A binder for this site has two kinds of chemistry to satisfy: a patch of aliphatic side chains, and an extended stretch of chain whose backbone and threonine hydroxyls offer hydrogen bonds. The target is a leucine-rich repeat-containing N-terminal plant-type domain-containing protein from Aegilops tauschii subsp. strangulata.

Target sequence, possibly a single domain: SGNAETDALMEIKAALDPSGRAPALASWSRGGDPCGRGDYFEGVSCDASGRVSVVSLQGRRLSGSVSPAVAMLPGLTGLYLHYNDLGGAIPRELGDLPDLAELYLGVNNLSGGIPVELGRLHRLQGTVLTTVY

Starting minibinder, 88 residues: MKKYKYTFIVPFKKNPDLSDEDNLELSFKQLLAALKKQSKEQGYSEEDVEDAEKELSEIYEEAKKQGPEAYTRAIIKLLILLDEFFEQ

Modelled complex:
């Protein structure tokens, strides 16, 4: 559903950018439809079925964290958050995404290790994961 | 000041021109090479590196026995092992 995915994206935005000042996320607004005509969510792409399929926000100086709400985007095939200042953990919930193929979280300040649940990503084709301690 | 160490040195990327088994082998060799390079740069003992190499090899060989359904789990286990090794 567009509303459920918009809600998920707004939770993701709040986590990625707790200050609310990141220019790349200014276009993400409640009431919009990320897959609708005329609505724009910078970095968000959708598949032919109208579901969010890619979130691409590399290199945007994001300083928050990666929300477990990413796993509420069931059509997600690509997540690109590398080259930011994101902290906190890599969410174990990412392992529940049925079609995730590209997962790029490298060059951030993520901590707490790599969750074993990522081994569930049977369609994974590419990843860069780095953590700090 | 706290010093950060990264555990992941080489990205995993499946080459569509290679079989799943050849992709697993390539990834294993790349991660093994990254272990050797980073451990030398950071001054880890040869004994600790050899022990880590043995653990990586055991994960790789077990994945080969289990077949392609195990390969993602194996890659993640290899990454976890490297993360834990360099955390020390």
């Amino acid at each position: 559903s567009g509303n459920a995915e918009t809600d998920a994206l707004m939770e993701i935005k709040a986590a990625l950018d707790p200050s609310g000042r990141a220019p790349a996320l200014a276009s993400w607004s409640r009431g919009g439809d990320p897959c609708g005509r005329g609505d724009y969510f910078e970095g968000v792409s959708c598949d032919a079925s109208g579901r969010v399929s890619v979130v691409s926000l590399q290199g945007r100086r994001l300083s928050g964290s990666v929300s477990p709400a990413v796993a509420m985007l069931p059509g997600l095939t690509g997540l690109y958050l590398h080259y930011n200042d994101l902290g906190g953990a890599i969410p174990r919930e990412l392992g529940d995404l049925p079609d995730l193929a590209e997962l790029y979280l490298g060059v951030n300040n993520l901590s707490g290790g790599i969750p074993v649940e990522l081994g569930r990503l049977h369609r994974l084709q590419g990843t860069v994961l780095t953590t700090v301690y | 000041m706290k010093k950060y160490k990264y555990t992941f040195i080489v990205p995993f990327k499946k080459n569509p021109d290679l079989s799943d088994e050849d992709n697993l082998e390539l990834s294993f060799k790349q991660l093994l090479a990254a272990l050797k390079k980073q451990s030398k740069e950071q001054g880890y003992s040869e004994e600790d590196v050899e022990d880590a190499e043995k653990e990586l090899s055991e994960i790789y060989e077990e994945a080969k026995k289990q077949g392609p359904e195990a390969y993602t789990r194996a890659i993640i286990k290899l990454l976890i092992l490297l993360d834990e090794f360099f955390e020390q």

No experimental measurements are used here; all structures and binding effects are computational predictions. Each design is built on, and compared with, the best one so far, called the parent sequence.

Design 1 carries P11Q and F12Q. Predicted direction of binding: downward. In the binder's loop, Phe12 lies against target Gln125, Gly126 and Thr127, whereas Gln12 retains only Thr127, backbone hydrogen bond included. Gln11 meets target Val128 more fully than proline does, but binder Tyr4 and Tyr6 lose contacts. The missing aromatic surface may matter, as may the loss of proline's rigidity.

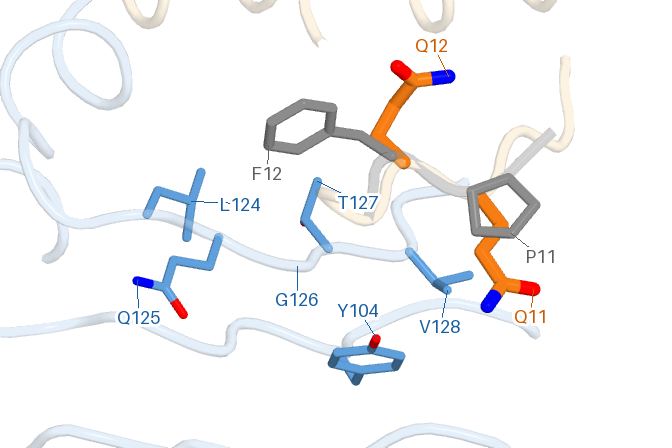
P11Q and F12Q near target Gln125 to Val128, with old side chains gray, new ones orange and target residues blue. Each close-up shows one of several predicted models, with close polar atoms joined by dashes; the text follows the consensus of the predictions, so the two can differ.

Design 2 carries T72V, and its predicted affinity is higher than that of the parent sequence. Thr72, on binder helix 3, contacts target Gly119, Leu121 and Leu124 and hydrogen-bonds to the Leu121 backbone. Valine gives up that bond, keeps the packing and adds target His122. A methyl group probably suits these leucines better than a hydroxyl, which is costly to bury. T72V is carried forward.

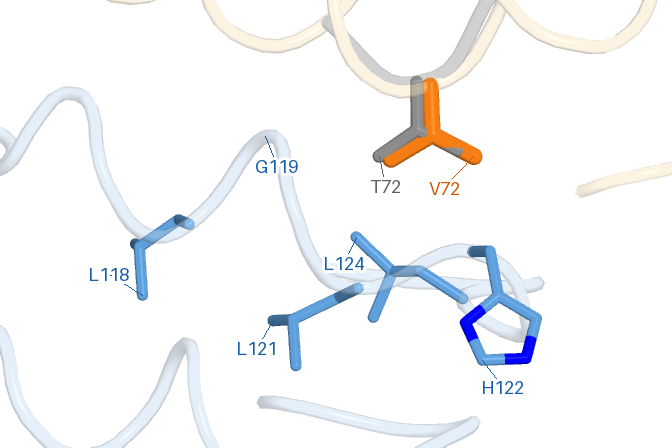
T72V beside target Gly119, Leu121, His122 and Leu124.

With D83S, design 3, interaction with the target is expected to be essentially unaffected. Binder Asp83 rests on target Ile114 and Thr131 and hydrogen-bonds to the latter. Serine loses the packing but preserves the bond, suggesting that the charge is dispensable. The parent sequence stands.

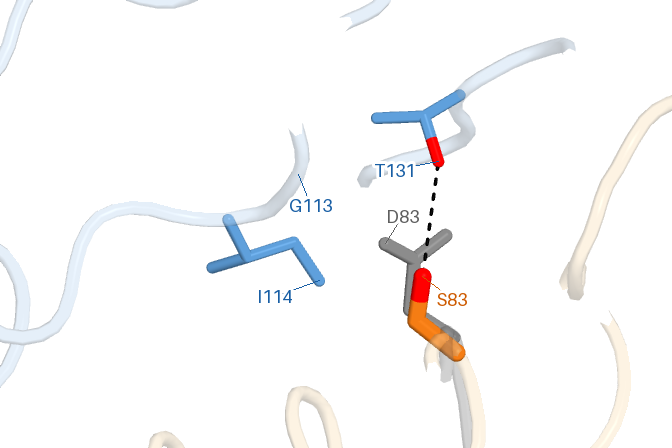
D83S beside target Ile114 and Thr131.

Under K5Y and I76K, design 4, the modelled interface becomes far weaker. In the parent sequence, Lys5 meets target Tyr133 and Ile76 covers target Leu118 and Gly119. The variant cannot be placed reliably. A charge forced against that nonpolar patch is a plausible cause, though the substitutions are not separated.

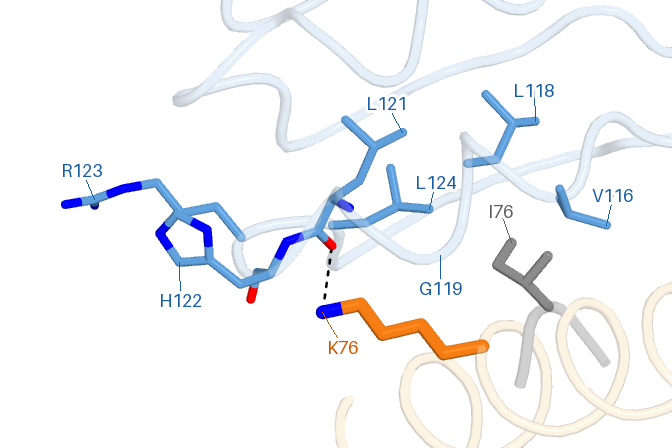
I76K near target Val116, Leu118 and Gly119.

Design 5 pairs F8Q with F12W. Predicted shift in binding: essentially none. Binder Trp12 reproduces phenylalanine's contacts with target Leu124 through Thr127, including the backbone bond, so another aromatic ring appears acceptable. Gln8 loses a faint contact with target Thr130, and the salt bridge from binder Lys13 to target Glu102 disappears. Neither substitution is kept.

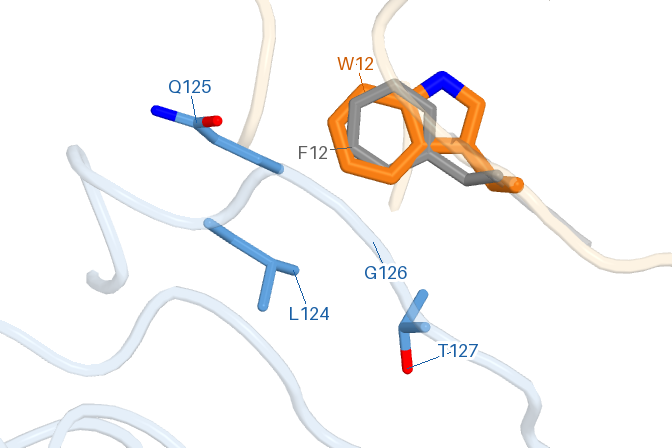
F12W against target Leu124 to Thr127.

Design 6 combines K5R and F12E, and its computed affinity is far below that of the parent sequence. No dependable pose emerges to show what replaces Lys5 on target Tyr133 or Phe12 on target Leu124 through Thr127. Glutamate removes the ring and could repel target Glu102, although arginine may contribute too.

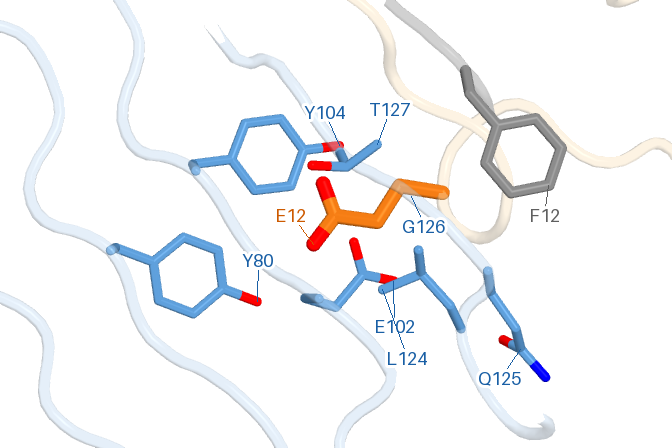
F12E laid onto the earlier design's pose, near target Glu102, Tyr104 and Leu124 to Thr127.

With F8V and K14R, design 7, predicted interaction is about unchanged. Binder Arg14, like lysine, lies along target Gln125 and shares a backbone hydrogen bond with it, as might be expected of another long, positive side chain. Val8 only grazes target Leu129 and Thr130, much as Phe8 grazes Thr130. The parent sequence is retained.

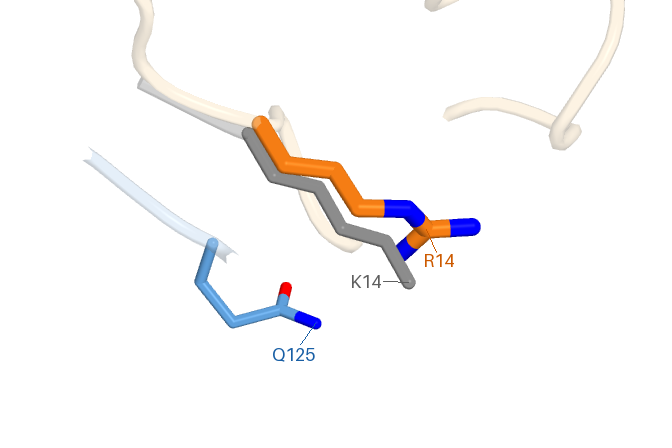
K14R beside target Gln125.

Under K13Y and L79F, design 8, the interface is predicted to weaken greatly. Binder position 13 trades its salt bridge with target Glu102 for contact with Tyr104. Binder Phe79 presses on target Thr127 and Leu129, which leucine hardly reaches, while binder Phe86 loses its hydrogen bond to target Tyr133. The lost charge pair, crowding by the new ring at 79, or both could be responsible.

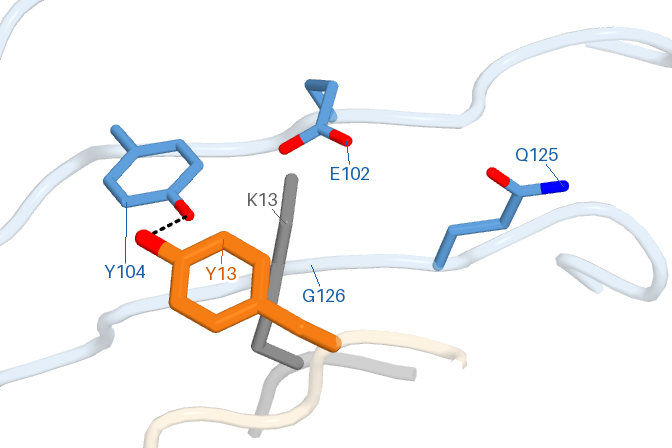
K13Y near target Glu102 and Tyr104.

Design 9 carries F8I alone. Computed change in binding: negligible. Binder Phe8 skims target Thr130, and isoleucine skims Leu129 and Thr130, consistent with a position at the margin of the interface. The substitution is not adopted here.

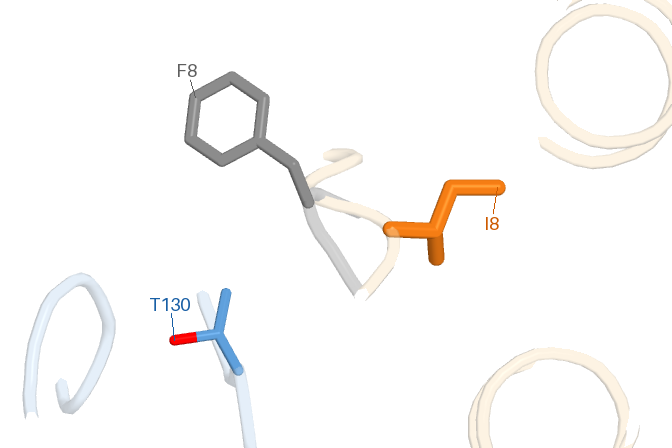
F8I beside target Thr130.

Design 10 introduces K5N and L79Q, and its expected affinity is lower than that of the parent sequence. Binder Asn5 keeps the contact with target Tyr133 and adds a backbone hydrogen bond, but binder Phe86 and Glu87 lose their bonds to that tyrosine. Gln79, like leucine, sits loosely by target Ile114 and Leu129, where a polar amide may be a poor match.

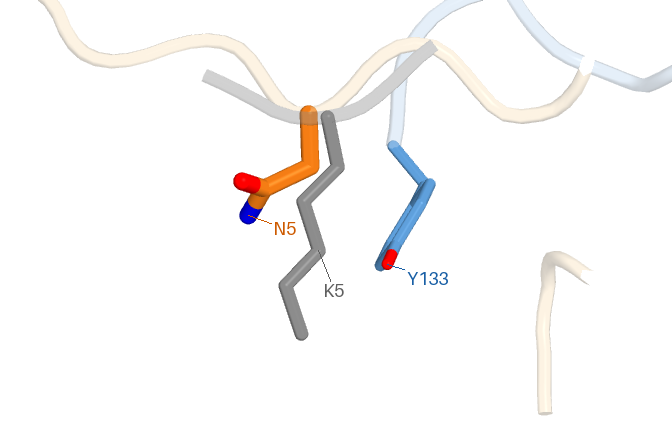
K5N beside target Tyr133.

With T7K and K14T, design 11, interaction is predicted to be strongly disfavoured. In the parent sequence, Thr7 brushes target Thr130 and Thr131, and Lys14 holds target Gln125. The variant's placement is uncertain. A short, branched residue at 14 or a long, charged one at 7 could disturb the loop's alignment.

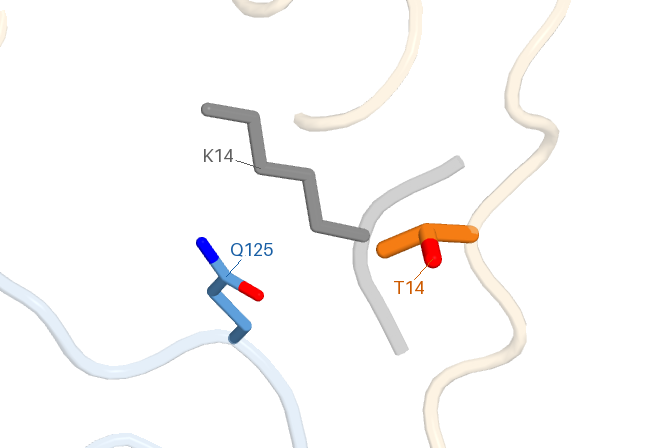
K14T laid onto the earlier design's pose, beside target Gln125.

Under K14H, design 12, the computed interface becomes much weaker. Binder Lys14 offers target Gln125 both packing and a backbone bond, whereas the histidine variant yields no trustworthy arrangement. Given that arginine is tolerated and the threonine variant is not, length or positive charge probably matters here.

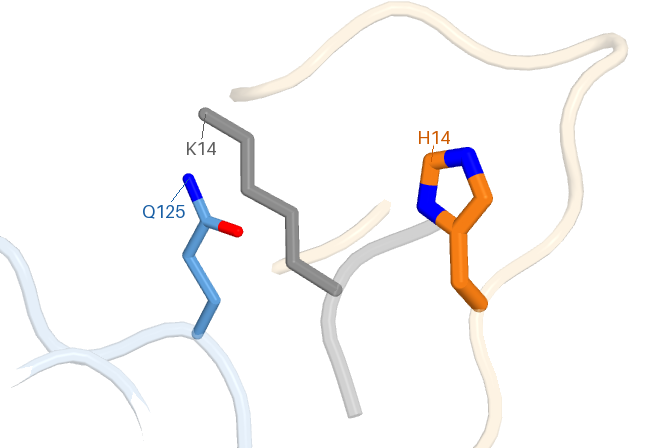
K14H laid onto the earlier design's pose, beside target Gln125.

Design 13 joins F8I and L31N. Predicted direction of binding: upward. Binder Ile8 again only skims target Leu129 and Thr130, and position 31, on binder helix 1, has no stable target contact as either residue. Because F8I alone is neutral, the gain seems to need L31N, by itself or together with F8I, but the contacts do not explain it. Both enter the parent sequence.

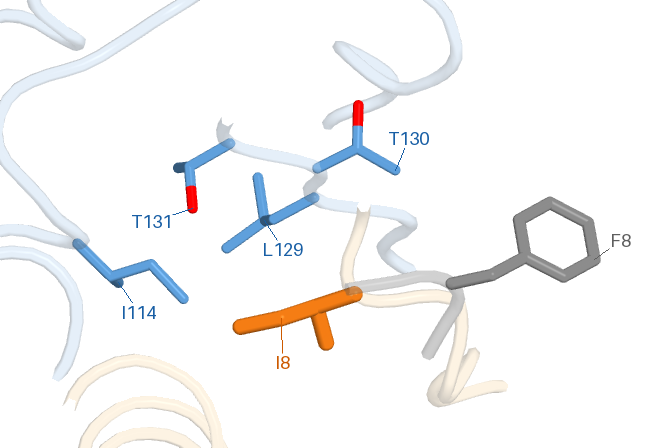
F8I near target Ile114, Leu129, Thr130 and Thr131.

Design 14 carries K5R and F12V, and its modelled affinity is far lower than that of the parent sequence. There, Lys5 lightly touches target Val132 and Tyr133, while Phe12 sits on target Gln125 and Thr127. The variant has no reliable bound structure. Valine may be too small to replace the ring, but K5R, shared with design 6, is also suspect.

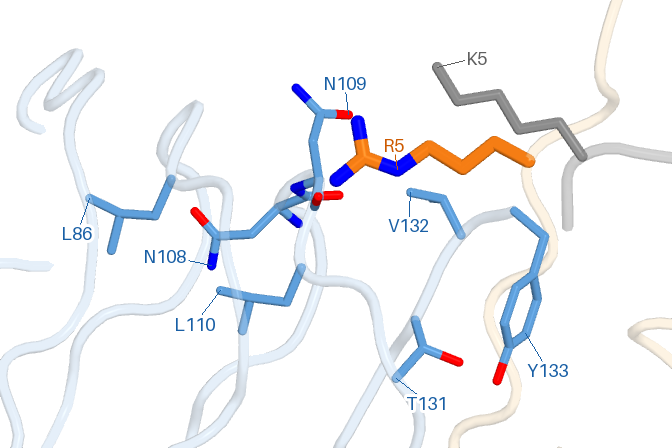
K5R laid onto the earlier design's pose, near target Asn108, Val132 and Tyr133.

With Y6F and V10Y, design 15, interaction is expected to be disfavoured. Binder Tyr6 has glancing contacts with target Thr131 through Tyr133, and without its hydroxyl only Thr131 remains. Binder Tyr10 just reaches target Thr127 and Leu129, where valine makes no lasting contact. These small changes do not identify a cause.

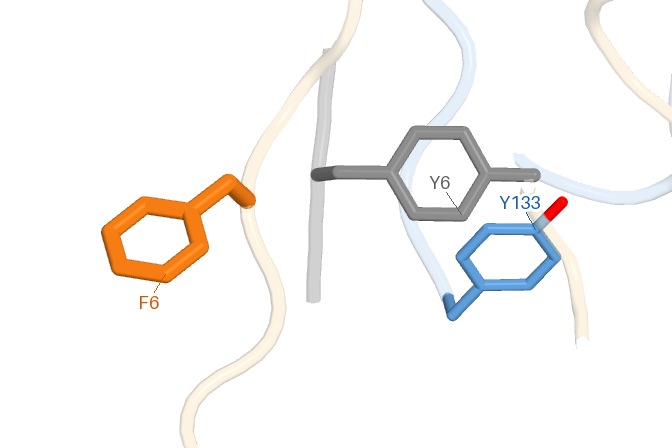
Y6F near target Tyr133.

Under I9T and D83S, design 16, the predicted interface becomes stronger. Binder Ile9 has no consistent partner, but Thr9 hydrogen-bonds to the backbone of target Leu129, and binder Tyr6 gains a bond to target Asn109. Ser83 loses aspartate's bond to target Thr131 and most of its contact with Ile114. D83S is neutral in design 3, which hints at threonine as the source, though I9T is not tested alone. Both are carried forward.

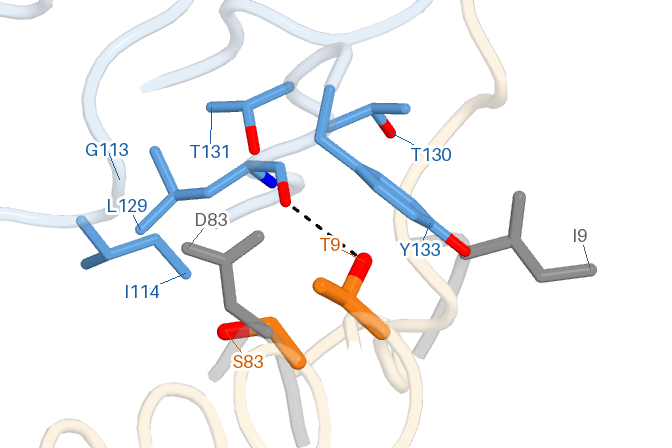
I9T and D83S near target Ile114, Leu129 and Thr131.

Design 17 carries V10Y. Predicted direction of binding: downward. Unlike valine, binder Tyr10 lies against target Ile114, Leu129 and Thr131 and forms hydrogen bonds with Leu129 and Tyr133. The neighbouring loop rearranges: binder Tyr6 leaves target Asn109 and Val132 for Tyr133, which binder Lys5 no longer contacts. That reshuffling may cost more than the ring gains, and the substitution is dropped.

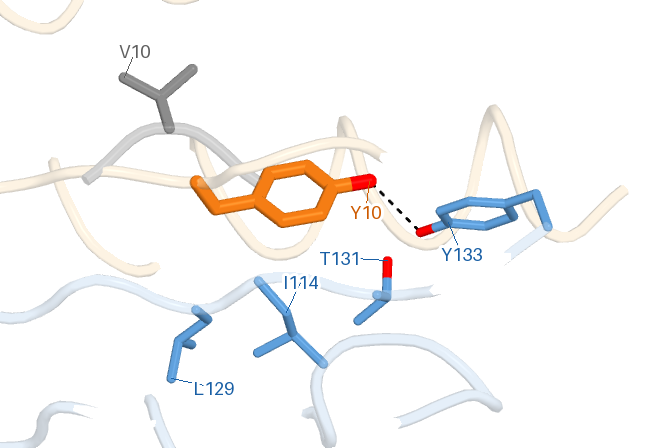
V10Y, with the old binder laid onto the new pose, near target Ile114, Leu129, Thr131 and Tyr133.

The best overall is design 16, which carries F8I, I9T, L31N, T72V and D83S. It is predicted to bind far better than the starting design, with a confidently modelled interface.

Final sequence: MKKYKYTITVPFKKNPDLSDEDNLELSFKQNLAALKKQSKEQGYSEEDVEDAEKELSEIYEEAKKQGPEAYVRAIIKLLILLSEFFEQ

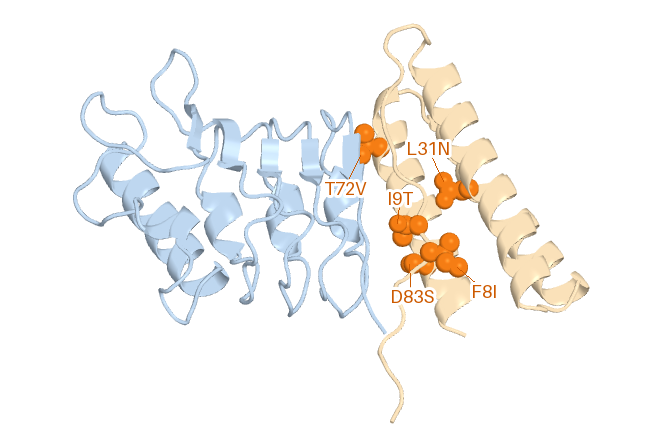
The final complex, with the target pale blue, the binder pale orange and side chains that differ from the start as orange spheres.

The predictions favour a binder that sets nonpolar helical side chains against the aliphatic patch: Val72 on target Leu121 and Leu124, Ile76 on Leu118, and Ile80 on Ile114 and Val116. Alongside, they favour a loop that follows the target's extended backbone, with binder positions 5, 7, 9, 12 and 14 hydrogen-bonding to target Tyr133, Thr131, Leu129, Thr127 and Gln125, respectively. The preferred loop appears to have threonine at 9, an aromatic ring at 12, lysine at 13 facing target Glu102, and a long, positive residue at 14. Binder positions 8 and 83 tolerate the changes tried, and Asn31 seems to help without a steady target contact.

The predictions argue against histidine at binder position 14 and tyrosine at 10, despite the contacts the latter adds. Less certainly, since the evidence comes from paired substitutions, they also discourage a charge at 76, a nonaromatic residue at 12, and replacement of Lys5, Lys13 or Leu79.